Substitutions in an antibody Fv modelled against a HicB-like antitoxin

The site posed a mixed chemical problem: aromatic and aliphatic side chains, spread over strands, a helix and adjoining loops, lay among acidic residues and backbone groups that need hydrogen-bond partners when buried. The target was a HicB-like antitoxin domain-containing protein from Ligilactobacillus. Every structure and binding outcome here was computed, and none came from experiment.

Target sequence: MEETFVAYPIVITPEKNNEYYQYLVFLPDFGTYCQANSIIEALRVAVKFIRDYALTNELPPMKLELPHSIGEQLVTFVNLEMSN

Starting Fv: VH: QVQLVESGGGVVRPGRSLRLSCAASGFTFSSSDMNWVRQAPGKGLEWVAYIVAYSIYSYYRDSVKGRFTISRDDSKNTLYLQMNSLRTEDTAVYYCARNLRVKVRDIYIPLEFEVWGLGTTVTVSS VL: DIVMTQSPLSLSVTPGEPASISCRSSQSLVFIFGNTLLDWYLQKPGHSPQLLIYLASNRASGVPDRFSGSGSGTEYTLKISRVEAEDVGVYYCMQMLNNIATFGQGTKLEIK

Here is the predicted structure of the unmutated complex.
């Protein structure tokens, strides 16, 4: 049995004028955005996106770069275990 | 009304630099993903560069990496393309274009170039 | 890089008759949730390009219903059910998977 660990950066931007969403979550290696109401949810939705993406697509190459933050952005890696 | 207006084109010799500008109005520029697309005389469309909203993330076609820099000034609603070390094959009309984000379930896909400018002409010749 | 190959590169059509343009990608353009990252653009003579179709099959705002897009995986088709004189121009397919966009070579549509 072989388990694969992957990590991808995400950029979390506060959205001050969004009544239903407080954070925009950008996944640069995927070129897409997710929405979340908290930092914890932002991490969860990013992981969920990557798992859903992997069901039908080959995951992009992992990069060893952490993006620079601008203003109130939070920049971090999400890590996940890929089985199967 | 949504509008994109390019400027800064001209005639220059190889090895020189130009900076293109794209003035935006009628929409929230800071939240928009933006592109440069070019078209050489008598040729097809060729994507050049892409810059993400709320970020310094940018992406380039291979042939311009290291020579061109896409940037934005959200306080001025302006997109830029700094073009260094110009070559004759960079001769083209340069368009700026705004992505429309398409919401699919919980995600947004920054895809379509729904709004295009009129273009600005860059000629690189000896 | 994903290569986009259009055929035919030139098409001459009698007004009122159908037209069909093909686009092939060097790899699948399927993204998440079954969405396909394939657009069609028209550039009329002397004008900027305009979006016709996005996500392979959705018409952009203001695009007549005689335009339709279809396809999946690596093969895509733009159809015009009845060509009109205003449809003259160059048609491009485009993909933007993985943040890198690529256009097809273009298909010039002319009226006979």
């Amino acid at each position: 049995m072989e388990e694969t660990f992957v990590a991808y950066p995400i950029v979390i931007t506060p959205e001050k004028n969004n009544e239903y969403y407080q954070y925009l979550v950008f996944l640069p290696d995927f070129g897409t955005y997710c929405q979340a109401n908290s930092i914890i949810e932002a991490l969860r939705v990013a992981v969920k996106f990557i798992r859903d993406y992997a069901l039908t697509n080959e995951l992009p190459p992992m990069k060893l770069e952490l993006p620079h933050s601008i203003g109130e952005q939070l920049v971090t890696f999400v890590n996940l275990e890929m089985s199967n | 009304q949504v509008q994109l207006v390019e400027s800064g084109g001209g005639v220059v010799r190889p090895g020189r630099s130009l900076r293109l500008s794209c003035a935006a109005s009628g929409f929230t520029f800071s939240s928009s993903d933006m592109n440069w697309v070019r078209q050489a005389p008598g040729k097809g469309l060729e994507w050049v560069a892409y810059i993400v909203a709320y970020s310094i993330y940018s992406y380039y076609r291979d042939s311009v990496k290291g020579r061109f820099t896409i940037s934005r000034d959200d306080s001025k609603n302006t997109l830029y393309l700094q073009m260094n070390s110009l070559r004759t094959e960079d001769t083209a009309v340069y368009y700026c274009a705004r992505n429309l984000r398409v919401k699919v379930r919980d995600i947004y896909i920054p895809l379509e170039f729904e709004v295009w400018g009129l273009g600005t002409t860059v000629t690189v010749s000896s | 890089d994903i290569v986009m190959t259009q055929s035919p590169l030139s098409l001459s059509v009698t007004p009122g008759e159908p037209a069909s343009i093909s686009c092939r990608s060097s790899q699948s353009l399927v993204f998440i949730f079954g969405n396909t990252l394939l657009d069609w653009y028209l550039q009329k003579p002397g004008h900027s390009p305009q979006l016709l179709i996005y996500l392979a099959s959705n018409r952009a705002s203001g695009v007549p219903d005689r335009f339709s897009g279809s396809g999946s995986g690596t093969e895509y088709t733009l159809k015009i059910s009845r060509v009109e004189a205003e449809d003259v121009g160059v048609y491009y397919c485009m993909q933007m998977l993985n943040n890198i966009a690529t256009f097809g070579q273009g298909t010039k549509l002319e009226i006979k």

Numbering ran sequentially along each chain, without an antibody scheme, and Fv residues were labelled heavy or light. Each mutant was made from, and compared with, the incumbent, the best design at that point.

1. Heavy V52G/Y57N was predicted to destabilize the complex severely. In CDR-H2, the valine had rested on target F26 and Y33, and the tyrosine on target F26, P28 and P67. The mutant could not be placed reliably. Loss of nonpolar surface around target F26 was a plausible cause, although the substitutions were not separated here.

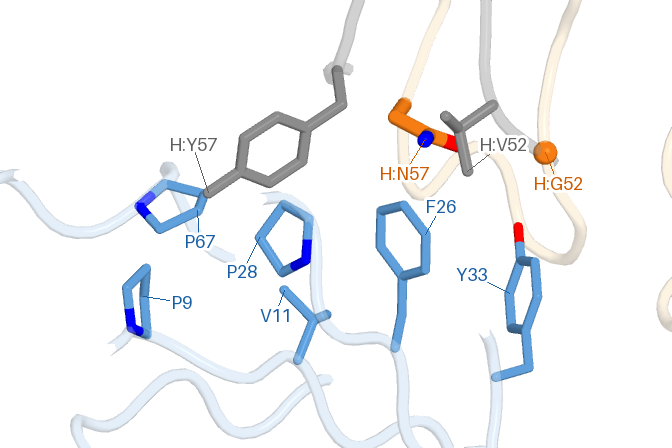
Heavy V52G/Y57N near target F26, P28, Y33 and P67, with old side chains gray, new ones orange and target residues blue. Throughout, dashed lines are the polar contacts of just the one model drawn; the text counts only contacts that most of the models share.

2. Predicted affinity was lower for light N99Y. The CDR-L3 asparagine had hydrogen-bonded to the backbone of target P28, and no dependable binding mode emerged with tyrosine. The bulky ring probably could not reproduce a short amide's approach to that loop.

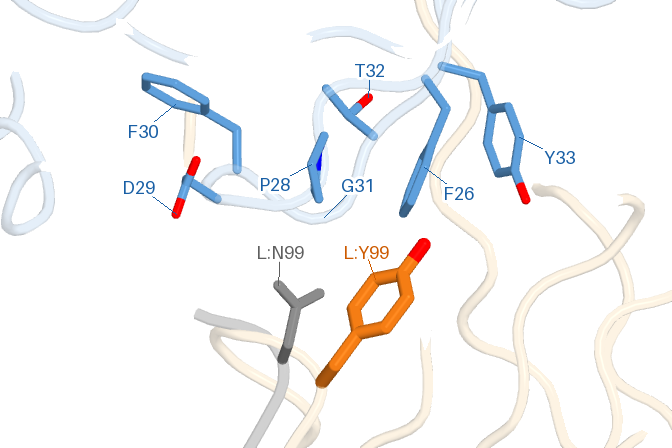
Light N99Y beside target P28, D29, F30 and G31.

3. With heavy D33F/V52Y, predicted affinity decreased. The CDR-H1 aspartate had hydrogen-bonded to target Y33, while the valine lay against target F26 and Y33. Phenylalanine could not supply that bond, and the added rings may have crowded the site, but the mutant's geometry was uncertain and neither substitution could be blamed alone.

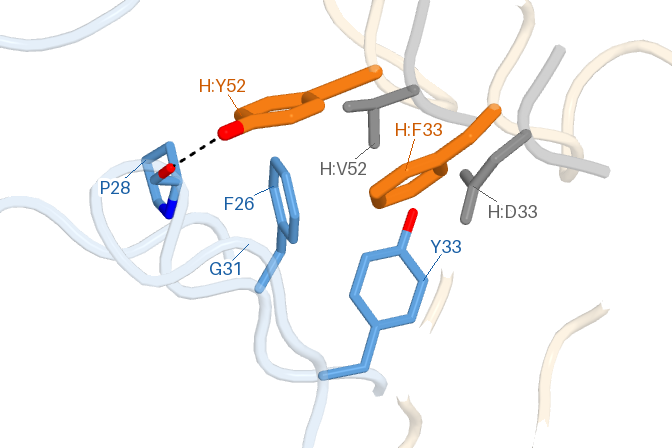
Heavy D33F/V52Y with target F26, P28, G31 and Y33.

4. Light F31M was predicted to destabilize the complex. The CDR-L1 phenylalanine had nestled against F49 and Y53 on the target helix. Although the mutant's placement was unresolved, flexible methionine seemed a poorer partner for these aromatic residues than a flat, rigid ring.

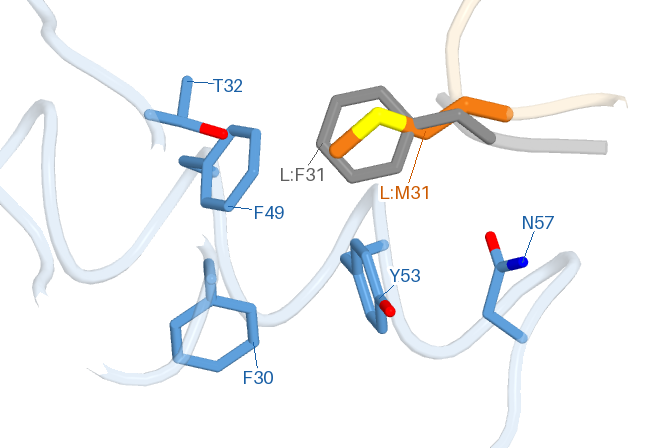
Light F31M near target T32, F49 and Y53.

5. Heavy Y108P gave much lower predicted affinity. This CDR-H3 residue had used its backbone to hydrogen-bond with target T32 and the backbone of target Y33. Its side chain had covered target Y33 and Q35 and hydrogen-bonded to the latter. No trustworthy complex was obtained, but proline, which lacks an amide hydrogen and constrains the chain, probably disrupted pairing with the target strand.

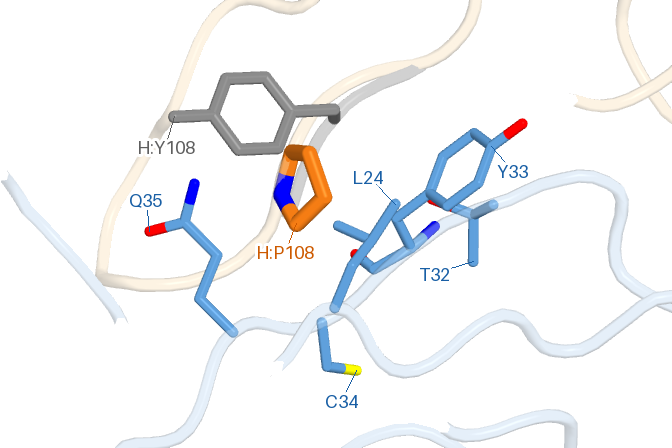
Heavy Y108P alongside target T32, Y33, C34 and Q35.

6. Heavy Y57H/Y108L gave higher predicted affinity and became the incumbent. Histidine stayed against target F26 and P28 but no longer reached P67. Leucine retained the backbone pairing with target Y33 and the packing against Y33 and Q35, while the hydrogen bonds to T32 and Q35 disappeared. Heavy I56 and heavy Y59 newly met target F26, and heavy I107 met target T32. Smaller side chains may have let the loops settle closer, though the benefit could not be assigned to either substitution.

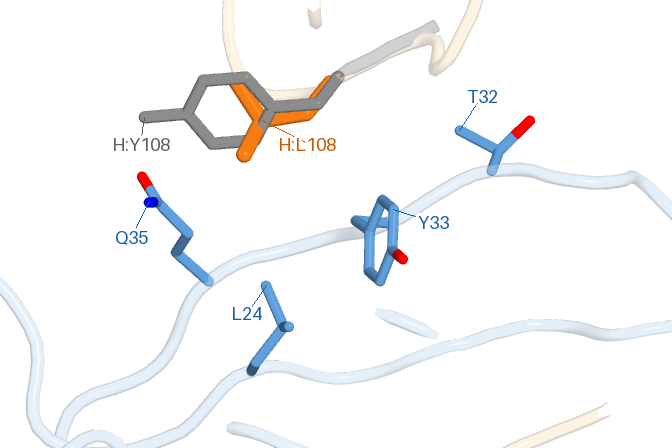
Heavy Y108L alongside target L24, T32, Y33 and Q35.

7. Predicted affinity decreased with heavy V52G alone. Glycine left target F26 and only grazed target Y33. Hydrogen bonds from heavy R101 to target Y33 and from light N99 to the target P28 backbone were also lost. Heavy L108 gained a backbone bond to target T32 and light N99 reached target G31, but these apparently did not offset the gap left by valine.

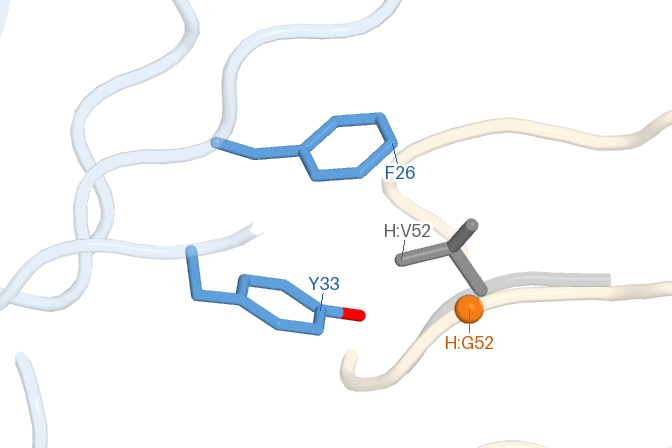
Heavy V52G facing target F26 and Y33.

8. Heavy I107L lowered predicted affinity. The CDR-H3 isoleucine had bridged target T32 and F49, whereas leucine touched only F49. Target T32 instead met light F31 and hydrogen-bonded to the heavy L108 backbone. Because the two side chains are isomers, the position of the branch probably mattered more than hydrophobicity.

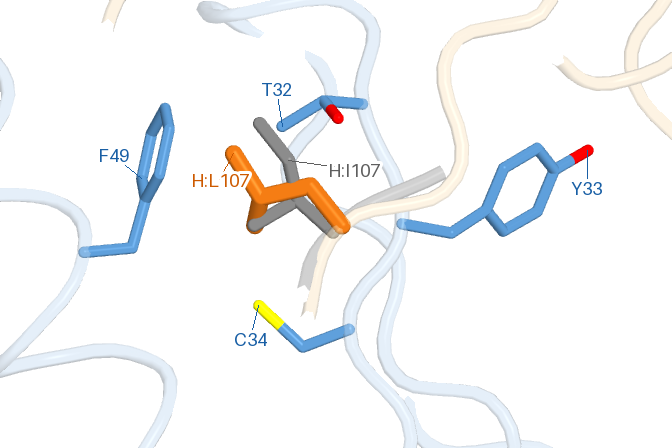
Heavy I107L near target T32 and F49.

9. For heavy D33H/H57N, predicted affinity fell steeply. The aspartate had both packed against and hydrogen-bonded to target Y33, and the histidine had lain on target F26 and P28. The mutant's orientation remained doubtful. Loss of the carboxylate, loss of the ring at heavy position 57, or both could have been responsible.

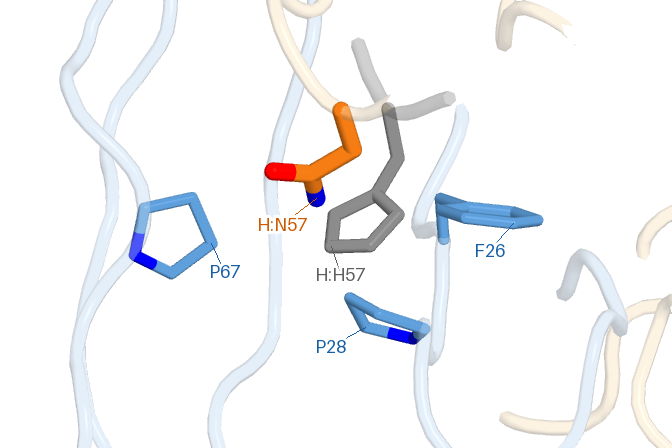
Heavy H57N, laid onto the earlier design's pose, near target F26, P28 and P67.

10. Heavy Y54R was predicted to destabilize the complex strongly. The CDR-H2 tyrosine had lain across target T13 and L24, with its backbone hydrogen-bonded to target Q73. Arginine yielded no convincing arrangement despite the nearby acidic target E15, suggesting that this patch suited a broad ring better than a flexible cation.

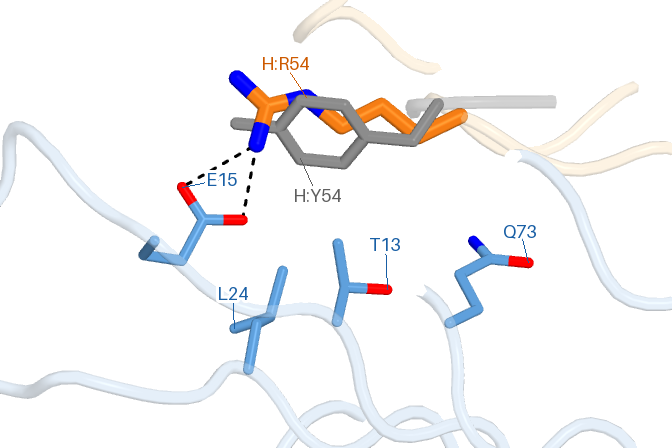
Heavy Y54R among target T13, E15, L24 and Q73.

11. Heavy R101F caused a large decrease in predicted affinity. The CDR-H3 arginine had leaned on target Y33 and hydrogen-bonded to it. Phenylalanine could offer packing but no hydrogen-bond donor, which may explain the result, although its own contacts could not be established.

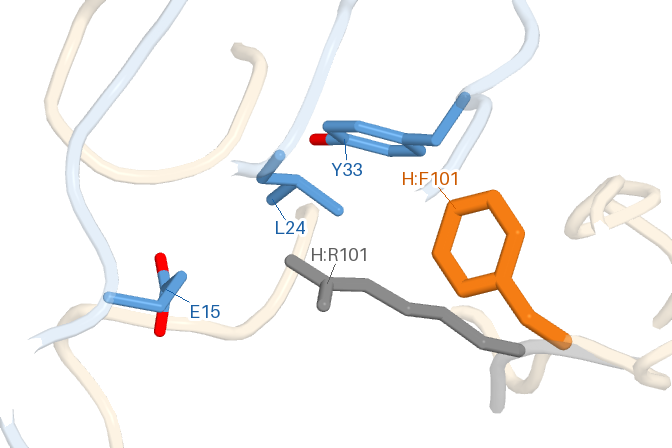
Heavy R101F near target E15, L24 and Y33.

12. Predicted affinity was lower with heavy A53P. Alanine and proline alike merely brushed target Y33, but neighbouring contacts changed. Heavy V52 left target Y33, heavy Y54 lost its backbone bond to target Q73, and heavy I56 exchanged target F26 for Q73. Proline therefore seemed to act indirectly, by reshaping CDR-H2.

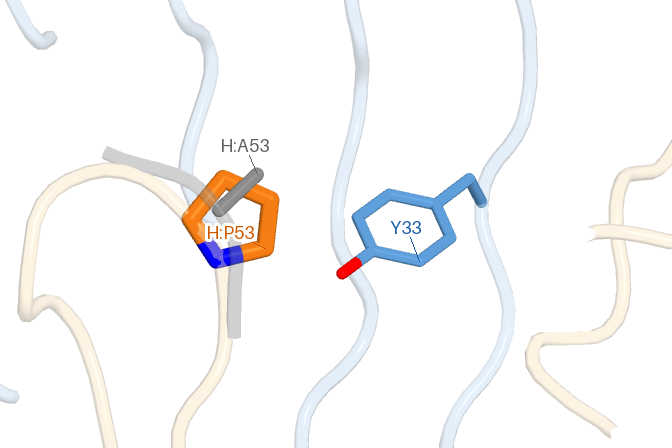
Heavy A53P beside target Y33.

13. Light I32V left predicted affinity essentially unchanged, and the incumbent was retained. Valine preserved the CDR-L1 packing against target F49 and Y53 but lost contact with target D52. An aliphatic contact with that acidic residue apparently contributed little.

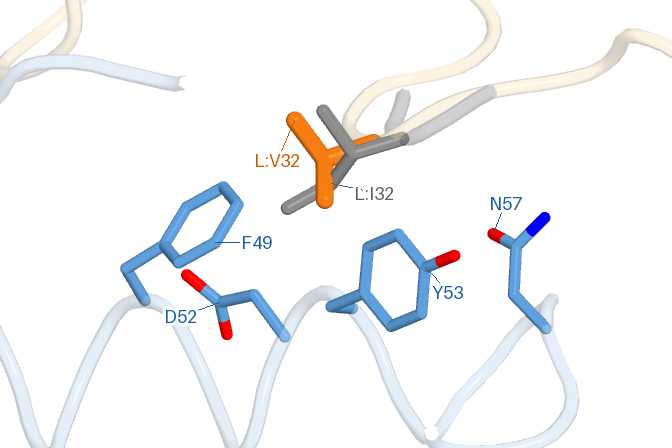
Light I32V facing target F49, D52 and Y53.

14. Light F33Y was predicted to stabilize the complex and was carried forward. The CDR-L1 ring remained against target D52, and tyrosine added a hydrogen bond to it. The gain probably came from giving the carboxylate a hydroxyl partner without sacrificing the existing packing.

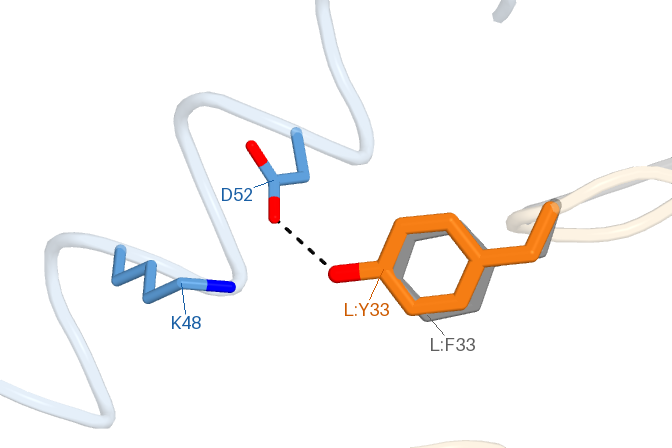
Light F33Y near target K48 and D52.

15. Heavy Y54S/I107S had far lower predicted affinity. In the incumbent, the tyrosine covered target T13, E15 and L24, hydrogen-bonded to E15 and made its backbone bond to Q73. Serine there only skimmed target I70 and Q73. Heavy S107 kept target F49 but lost T32, and heavy R101 lost its bond to target Y33. New contacts from heavy H57 to target P67 and from the heavy L108 backbone to target T32 did not compensate. Reduced burial was a likely cause, with each substitution's share unknown.

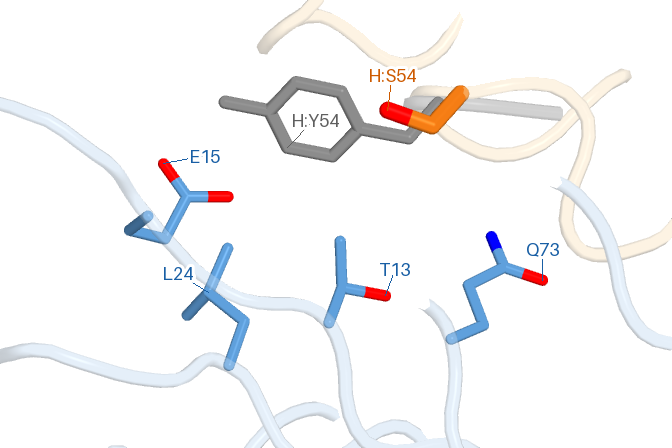
Heavy Y54S among target T13, E15, L24 and Q73.

16. With heavy L108I, predicted affinity decreased. Isoleucine made the same backbone pairing with target Y33 and the same packing against target Y33 and Q35, so the contacts did not explain the difference.

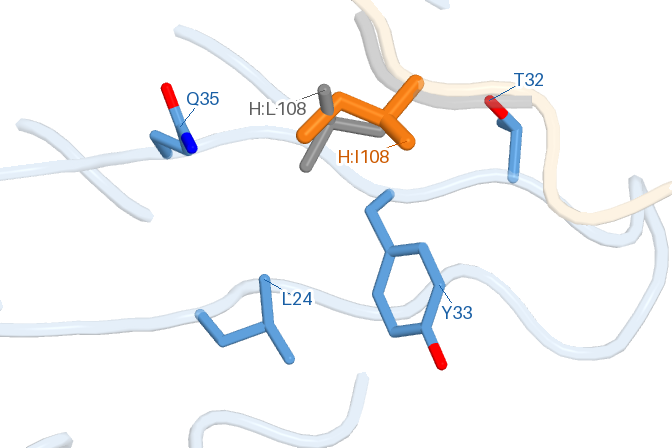
Heavy L108I alongside target T32, Y33 and Q35.

17. Heavy Y59E was predicted to destabilize the complex. The CDR-H2 tyrosine had touched target F26 and hydrogen-bonded to the target P28 backbone, whereas glutamate found no lasting partner. Heavy Y54 also lost target L24 and its backbone bond to target Q73. A carboxylate presumably could neither replace the ring nor donate to a backbone carbonyl.

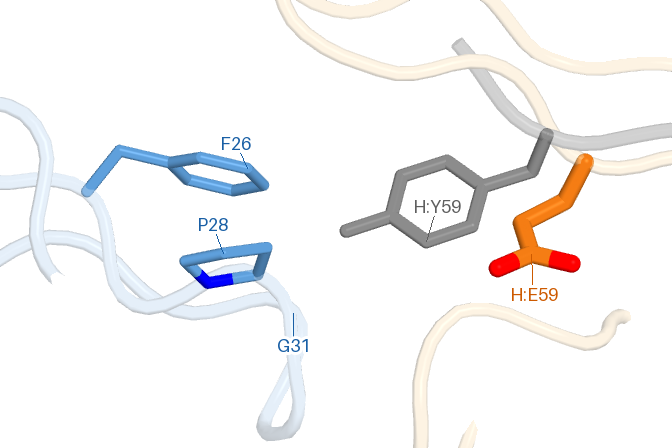
Heavy Y59E near target F26, P28 and G31.

18. Predicted affinity increased with heavy E112A, and this mutant became the incumbent. Neither residue at this CDR-H3 position contacted the target consistently. Heavy L108 gained a backbone bond to target T32 as heavy I107 lost its packing there, but the same exchange had accompanied lower predicted affinity in mutant 8. The contacts thus left the gain unexplained. An effect on loop conformation or reduced repulsion from the acidic target was possible.

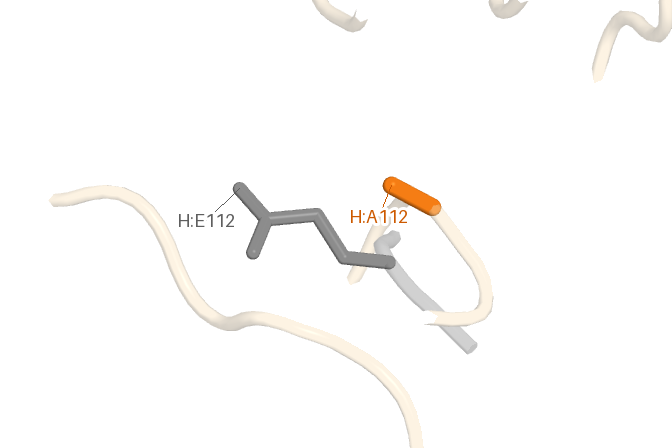
Heavy E112A, with no target residue close enough to be drawn.

The best design overall carried heavy Y57H/Y108L/E112A and light F33Y. Its predicted affinity was far higher than that of the starting Fv, and its interface was modelled with confidence.

Final Fv: VH: QVQLVESGGGVVRPGRSLRLSCAASGFTFSSSDMNWVRQAPGKGLEWVAYIVAYSIHSYYRDSVKGRFTISRDDSKNTLYLQMNSLRTEDTAVYYCARNLRVKVRDILIPLAFEVWGLGTTVTVSS VL: DIVMTQSPLSLSVTPGEPASISCRSSQSLVFIYGNTLLDWYLQKPGHSPQLLIYLASNRASGVPDRFSGSGSGTEYTLKISRVEAEDVGVYYCMQMLNNIATFGQGTKLEIK

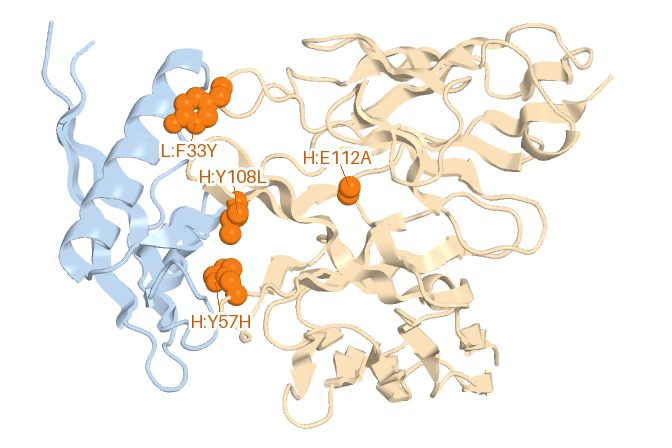
The whole final complex, with the target pale blue, the Fv pale orange and side chains that differ from the start as orange spheres.

Taken together, the predictions favored a binder that surrounded target F26 and Y33 with its heavy chain and covered the helix with CDR-L1. Around target F26, they favored compact valine at heavy 52 and tyrosine at heavy 59, which combined packing with a bond to the target P28 backbone. Target Y33 was met by the hydrogen-bonding side chains of heavy R101 and heavy D33, and the patch at target T13, E15 and L24 by the phenol ring of heavy Y54. Along the target strand, the preferred residues were isoleucine at heavy 107 and leucine, with its backbone free to pair, at heavy 108. Alanine was favored over glutamate at heavy 112, outside the contact surface. Support for heavy D33 and for a ring at heavy 57 came only from combined substitutions.

On the light chain, the predictions favored an aromatic ring at position 31 and either isoleucine or valine at 32 against target F49 and Y53, a tyrosine hydroxyl at 33 for target D52, and a small amide at 99 for the target loop backbone. They argued against proline at heavy 53 or 108, charged replacements for heavy Y54 or Y59, aromatic replacements for heavy R101 or light N99, truncation of packing residues to glycine or serine, and even exchanges between leucine and isoleucine at heavy 107 and 108.